Q: How might a small helical protein hold a surface where broad aromatic rings sit among positively charged arginines? The grease wants grease, the charges want partners, and one binder has to serve both.
Target, a bacterial DUF192 domain-containing protein: MLARNATRGTVLARRVRVARTGWTRFRGLMGVPALSPGEALLIERCRAIHTCFLRFAIDALFLDRRGCVVAAVRDLRPWRCRSGQRATRVLELPAGTLAATGTVTGDRVSFEGVERARLV
Starting binder, 66 residues: QLLRFNNPDELENPGMTAGEVVLPMYRLASEEQRRVIREEMEFLAAHSDDAEVRAMARDVLREIAQ

Folding the sequences together gives this model.
């Protein structure tokens, strides 16, 4: 599945995995050694995340039900918690993705294609 | 124990701390997972370059020692 900043015409990630279950949503990227360029995790039914046990910093987009960015967090280091008011999903991205794409609060994110795999 | 990342009250406040995530995880964890968590908290308390992370780790260690 591909994530795009529809407002700016940029690609955010080409390999988006989706966390749908309570455990996969909670685990997120815990235990993952790295998040490579072009990879992302979309956490469904989520408005708050943690980076506990992560081994790397991430960028995060807090999205409402329309895909609008209600909060954008750059370089979120491990052992932190963040929340976005009115968010219904969170897109976790490699650190630096928001800077490289110019993505800010108010931008619209769209998703294309079929989910190819779920994060275990 | 459930994660609190969907709690409406957390969205209106600056958010929960990492310790508030770790403690429920510890309480529901298996004995092996508890050992891993405790060891990680011990490492962070001794070696993290972030004073808030060191303080969080010490608080977690105090709580789980009870």
């Amino acid at each position: 599945m591909l994530a795009r900043n529809a407002t700016r015409g940029t690609v955010l990630a080409r390999r988006v995995r989706v966390a749908r279950t309570g455990w996969t949503r909670f685990r997120g990227l815990m235990g993952v050694p790295a998040l490579s360029p072009g990879e992302a995790l979309l956490i469904e039914r989520c408005r708050a995340i943690h980076t506990c046990f992560l081994r790397f910093a991430i960028d995060a987009l807090f999205l409402d039900r329309r895909g609008c960015v209600v909060a954008a967090v750059r370089d979120l280091r491990p052992w932190r918690c963040r929340s976005g008011q009115r968010a219904t999903r969170v897109l976790e991205l490699p650190a630096g993705t928001l800077a490289a794409t110019g993505t800010v609060t108010g931008d619209r994110v769209s998703f294309e294609g079929v989910e190819r795999a779920r994060l275990v | 124990q459930l994660l609190r990342f969907n709690n409406p009250d957390e969205l209106e406040n600056p958010g929960m701390t990492a310790g508030e995530v770790v403690l429920p995880m510890y309480r529901l964890a298996s004995e092996e997972q508890r050992r891993v968590i405790r060891e990680e908290m011990e490492f962070l308390a001794a070696h993290s370059d972030d004073a808030e992370v060191r303080a969080m780790a010490r608080d977690v260690l105090r709580e789980i020692a009870q």

A: On the target, Trp23 and Phe26 lie on a helix, Phe53 and Trp79 in loops, and His50 on a strand, with Arg55, Arg77 and Arg80 nearby. The starting binder is modelled with Val21 and Met25 of its first helix on Phe26, several residues on Trp79, and Asp50 paired with Arg80. Structures here are computed, and every effect on binding reflects a calculated interface score, not a laboratory measurement.

Q: The first candidate is L3W + A18L. What happens?

A: Leu3, in the binder's N-terminal loop, has no steady target contact; Ala18, on helix 1, rests against Trp79. The candidate comes out behind in the prediction, so the incumbent stays. Its placement is uncertain, leaving no new contacts to read. Perhaps the larger side chains fit poorly.

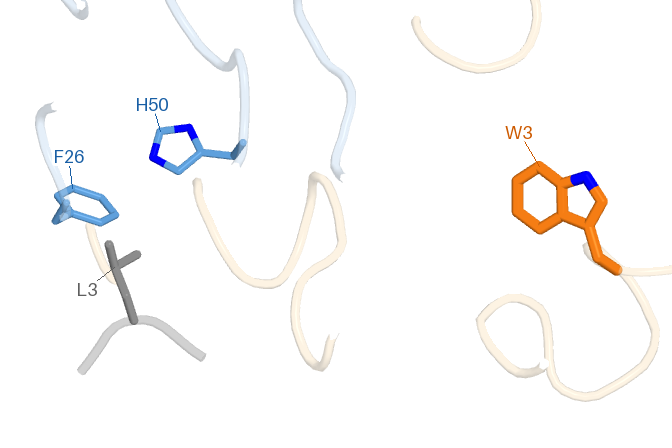
L3W, with the old side chain gray, the new one orange and target residues Phe26 and His50 blue. Here and below, any dashes link polar atoms that lie close in one sampled model; the text goes by what most predictions agree on, which may be fewer bonds.

Q: And L11E + D50N?

A: Loop residue Leu11 lightly brushes Ser83, while Asp50, in a later loop, forms a salt bridge with Arg80. Computed binding goes down, and the incumbent is kept. The new contacts can't be trusted, but Asn50 has no charge to offer Arg80, a likely part of the loss.

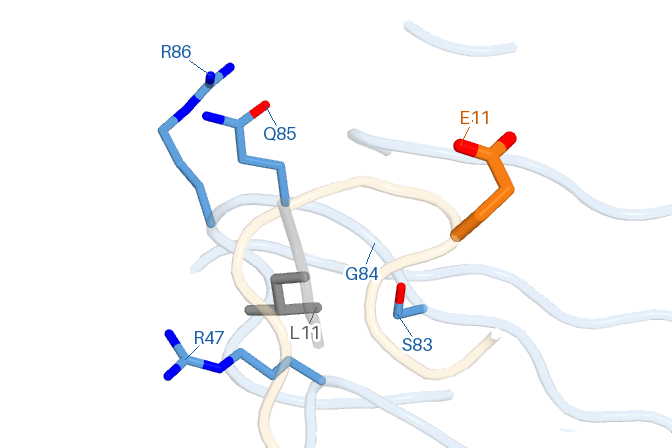
L11E beside target residues Arg47, Ser83, Gly84, Gln85 and Arg86.

Q: What about F5M + V21M + M25L?

A: Phe5 is a loop residue without a steady contact. On helix 1, Val21 touches Phe26, His50 and Cys52, and Met25 touches Phe26, Met30 and Phe53. The modelled interface deteriorates, and nothing is carried forward. No dependable pose emerges. All three replacements stay greasy, so polarity isn't the issue; fit may be.

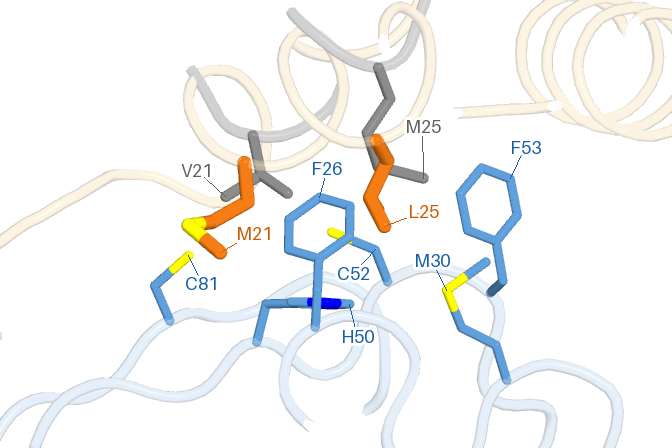
M25L and V21M near target residues Phe26, Met30, His50, Cys52, Phe53 and Cys81.

Q: Next, L3I + V21A?

A: Leu3 still lacks a steady contact, and Val21 covers Phe26, His50 and Cys52. This pair is expected to reduce affinity, so the incumbent stands. The model doesn't settle on a binding arrangement. Ala21 offers less greasy surface than valine, which may contribute.

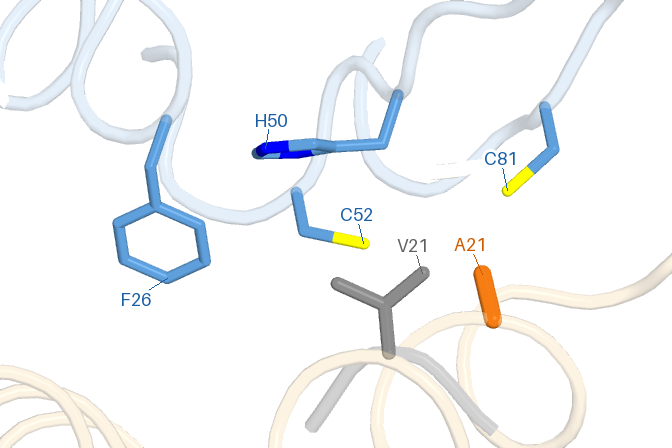
V21A near target residues Phe26, His50, Cys52 and Cys81.

Q: Then L2F + P8I + E12I?

A: All three old residues sit in the N-terminal loop without steady contacts. The candidate comes out ahead in the prediction and becomes the incumbent, with all three replacements carried forward. In a shifted pose, Phe2 meets Trp23, Ile8 meets Phe26, and Ile12 meets Ala48 and His50. Elsewhere, Pro14 reaches Ser83 and Val22 reaches Cys52. Added greasy contact plausibly helps, though the three can't be ranked.

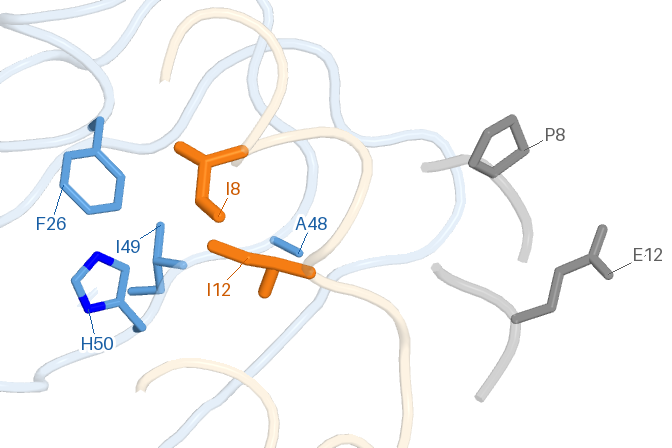
E12I and P8I near target residues Phe26, Ala48, Ile49 and His50.

Q: How does F2G + N13Q + A18Q fare?

A: Phe2 lies on Trp23, loop residue Asn13 has no steady contact, and Ala18 lies on Trp79. There is a large predicted loss, and the incumbent remains. The new arrangement is unreliable. Glycine has no side chain to cover Trp23, a probable contributor.

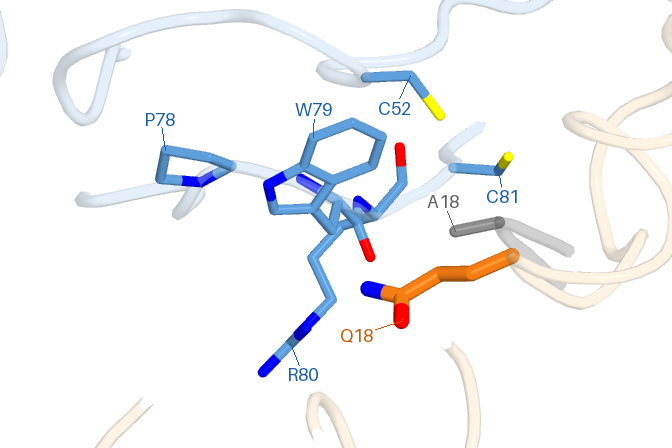
A18Q near target residues Cys52, Pro78, Trp79, Arg80 and Cys81.

Q: And N6D + A18Q + V22K?

A: Asn6, in the loop, grazes Gly22 and Trp23; Ala18 touches Trp79; Val22, on helix 1, touches Cys52 and Trp79. Computed binding goes down sharply, leaving the incumbent in place. No new contacts can be assigned with confidence. Lysine puts a charge where valine made greasy contact, which may hurt.

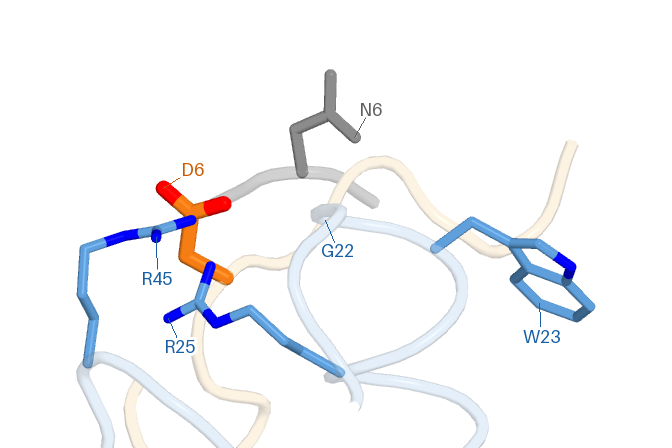
N6D near target residues Gly22, Trp23, Arg25 and Arg45.

Q: Consider F2V + N6H + D9R.

A: Phe2 covers Trp23, Asn6 grazes Gly22 and Trp23, and loop residue Asp9 pairs with Arg25. The modelled interface deteriorates, and the incumbent holds. The binding position is unclear, but Arg9 would bring like charge towards Arg25, a likely penalty in this setting.

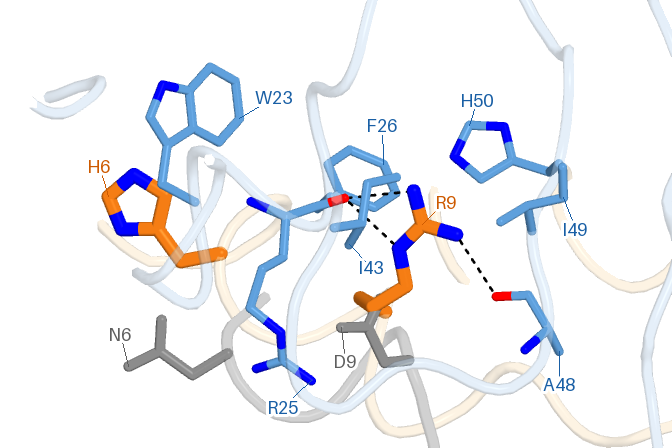
D9R and N6H near target residues Trp23, Arg25, Phe26, Ile43, Ala48, Ile49 and His50.

Q: What of F2E + D9Y + M41Q?

A: Phe2 sits on Trp23, Asp9 pairs with Arg25, and Met41, on helix 2, sits on Trp79. This candidate falls behind in the prediction, so none of it is kept. Its contacts remain unresolved. Two greasy residues become polar and Asp9's charge disappears, so weaker complementarity is a reasonable inference.

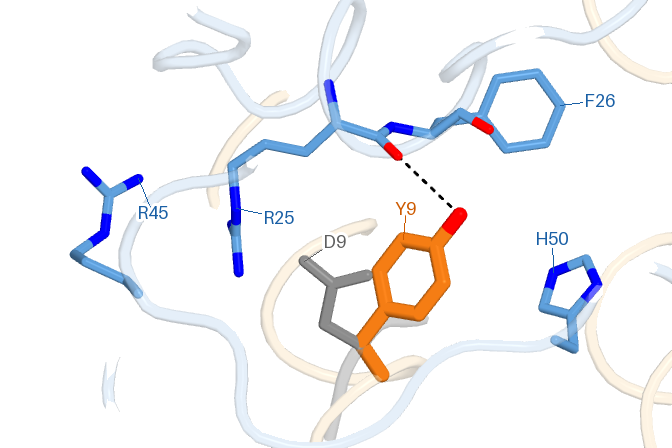
D9Y near target residues Arg25, Phe26, Arg45 and His50.

Q: Now N6P + E10Q?

A: Asn6 grazes Gly22 and Trp23, while Glu10, also in the loop, has no steady contact. There is a large predicted gain; both replacements are carried into a new incumbent. Pro6 only grazes Trp23 and Gln10 only grazes Phe26. The larger change is a shifted pose: Leu3 gains Phe53 and Ile8 gains Trp23, while Val22 loses Trp79 and Ile37 loses Phe53. Arg4 now lies near Arg27, an unfavorable pairing of like charges. Proline's stiffness may help the loop, but the contacts don't prove it.

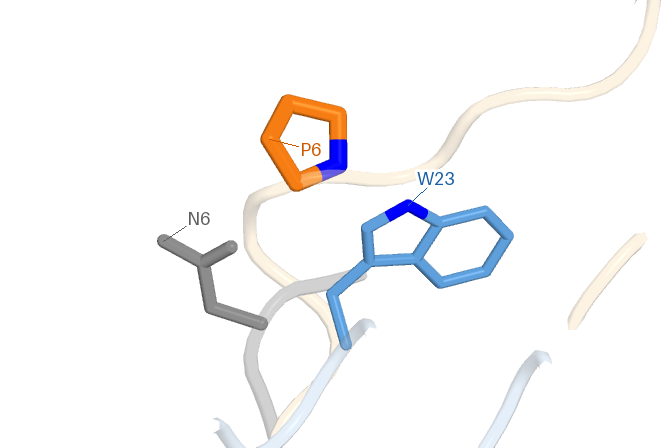
N6P near target residue Trp23.

Q: Try R4A + V21L.

A: Arg4, in the loop, sits close to the like-charged Arg27; Val21 touches Phe26, His50 and Cys52. The pair is expected to reduce affinity greatly, and the incumbent survives. Ala4 touches Trp23, but Leu21 keeps only His50 while adding Cys81. The pose shifts, and Phe5 and Ile8 leave Trp23 as Ile12 leaves Phe26. That lost aromatic contact probably outweighs any relief of charge.

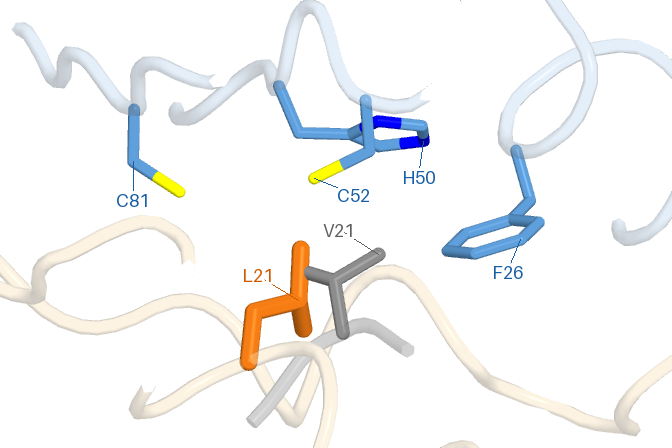
V21L near target residues Phe26, His50, Cys52 and Cys81.

Q: And A18P + E40F?

A: Ala18 touches Trp79, and Glu40, on helix 2, touches Phe53 and Trp79. The candidate lands far behind in the prediction; the incumbent stays. The model gives no trustworthy placement. Proline tends to disrupt helices, a plausible problem at position 18.

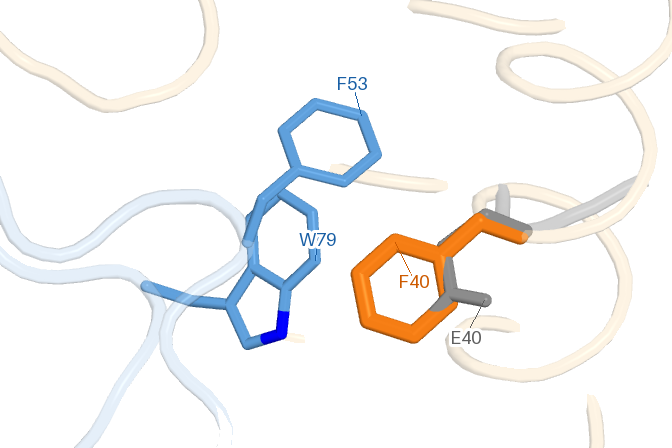
E40F near target residues Phe53 and Trp79.

Q: How about T17I + V53L?

A: Thr17, in the loop before helix 1, lightly touches Cys81; Val53, on helix 3, sits on Trp79. Computed binding goes down by a large margin, and neither replacement is retained. With the pose unsettled, the contacts don't explain why.

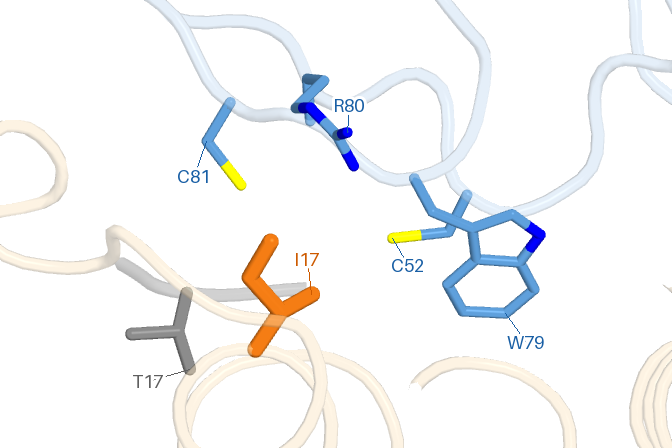
T17I near target residues Cys52, Trp79, Arg80 and Cys81.

Q: Next comes R4Q + D9R.

A: Arg4 lies near Arg27, like charge facing like, and Asp9 has no steady contact in this incumbent's pose. The modelled interface improves greatly, so both replacements go forward in a new incumbent. Gln4 lies on Trp23 with a hydrogen bond to it, Arg9 remains without a steady contact, and Gln10 now rests on Phe26. Removing the charge clash likely helps; Arg9's share is unknown.

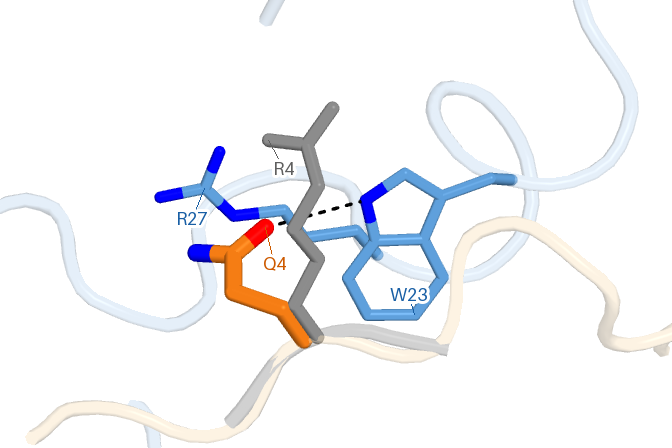
R4Q near target residues Trp23 and Arg27.

Q: Does Q10D + V53Y change matters?

A: Gln10 rests on Phe26, and Val53 on Trp79. A large predicted loss follows, and the incumbent is unchanged. Where the new side chains settle is uncertain. Aspartate's charge may suit Phe26's ring less well than neutral glutamine.

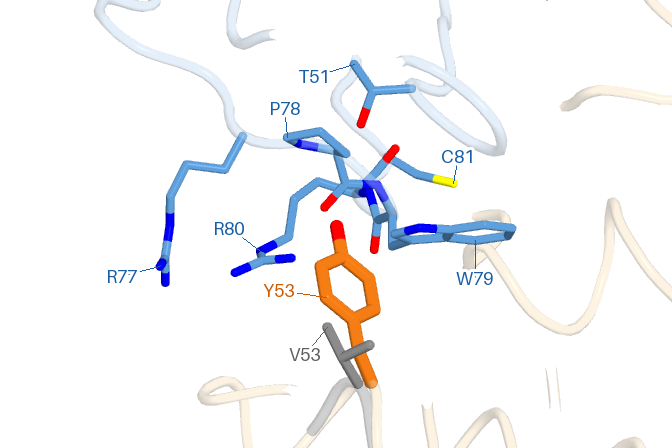
V53Y near target residues Thr51, Arg77, Pro78, Trp79, Arg80 and Cys81.

Q: And Q4A + F5Y + M41F?

A: Gln4 contacts and hydrogen-bonds Trp23, Phe5 also covers Trp23, and Met41 covers Trp79. Computed binding drops heavily; the incumbent persists. The resulting pose is doubtful, but alanine's side chain can't hydrogen-bond, and it covers less surface than glutamine's.

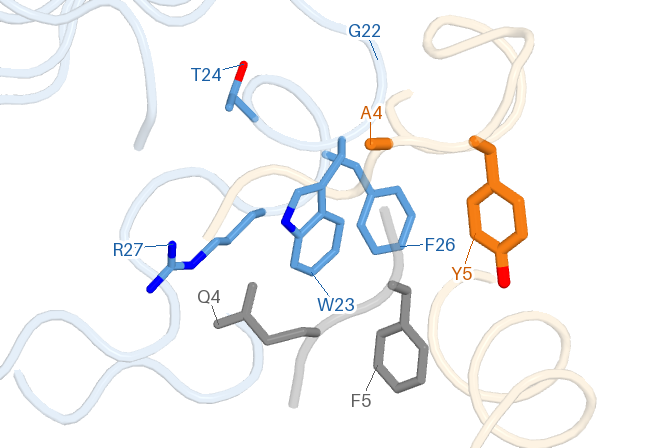
Q4A and F5Y near target residues Gly22, Trp23, Thr24, Phe26 and Arg27.

Q: Take F2L + I8P + Q10E.

A: In the incumbent, Phe2 touches Met30 and Gly31, Ile8 touches Trp23 and Phe26, and Gln10 touches Phe26. The trio is expected to reduce affinity severely, so it is dropped. None of the replacements keeps a steady contact. The pose shifts: Ala18 gains Trp79, but Leu3 loses Phe53, Gln4 its hydrogen bond to Trp23, and Pro14 Ala48. Lost loop contact is the likely cause.

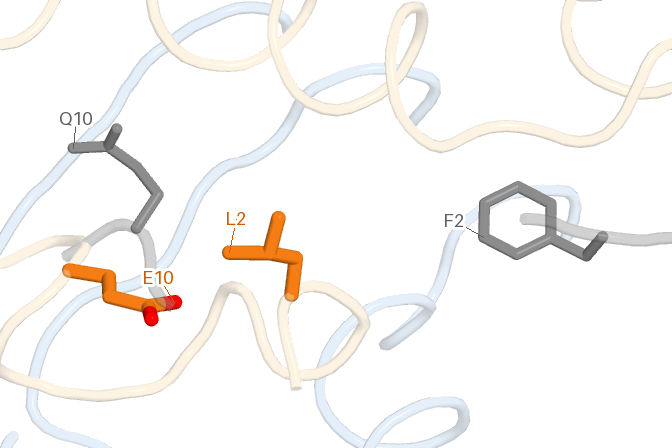
F2L and Q10E, with no target residue close enough to be drawn.

Q: What about L3D + F5Y + E40Q?

A: Leu3 sits on Phe53 and Phe5 on Trp23, while Glu40 touches Phe53 and Trp79 and pairs with Arg55. The candidate finishes far behind in the prediction, leaving the incumbent intact. No firm contacts emerge. Asp3 puts charge against a greasy ring, and Gln40 gives up the charge facing Arg55; either may contribute.

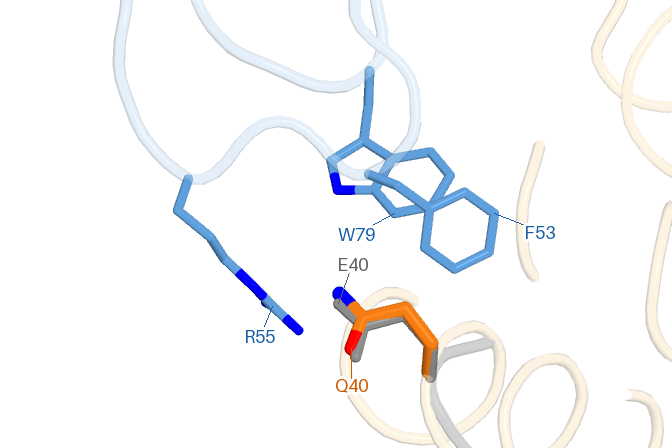
E40Q near target residues Phe53, Arg55 and Trp79.

Q: Which design is the overall best?

A: It is the incumbent formed by R4Q + D9R, which also carries L2F, P8I, E12I, N6P and E10Q. It is predicted to be far better than the start.
Final binder: QFLQFPNIRQLINPGMTAGEVVLPMYRLASEEQRRVIREEMEFLAAHSDDAEVRAMARDVLREIAQ

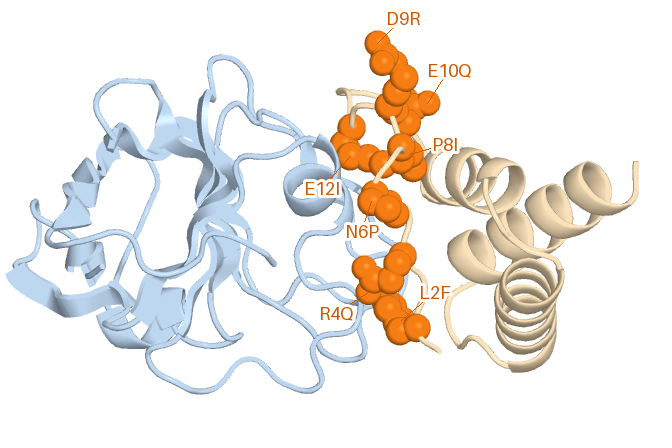
The whole final complex, target pale blue and binder pale orange, with side chains changed from the start as orange spheres.

Q: So what does this target want from a binder?

A: The predictions favor a greasy N-terminal loop: Phe2, Leu3, Phe5, Ile8 and Ile12, with Pro6 among them. Neutral glutamine suits positions 4 and 10, near Trp23 and Phe26; arginine at 4 faces Arg27, and acidic replacements at 10 fall in losing groups. On helix 1, they favor keeping Val21 and Met25 against Phe26, and small Ala18. Further along, Met41 and Val53 cover Trp79, while Glu40, Asp49 and Asp50 answer Arg55, Arg77 and Arg80.

What to avoid is charge against the aromatic rings without a partner, like charge beside an arginine, and casual resizing of Val21, where methionine, alanine and leucine all appear in losing candidates. Context matters too: Arg9 appears in a losing group when Asp9 pairs with Arg25, and in a winning one when that contact is absent. Because replacements were always tried together, these are leanings about single positions, not proofs.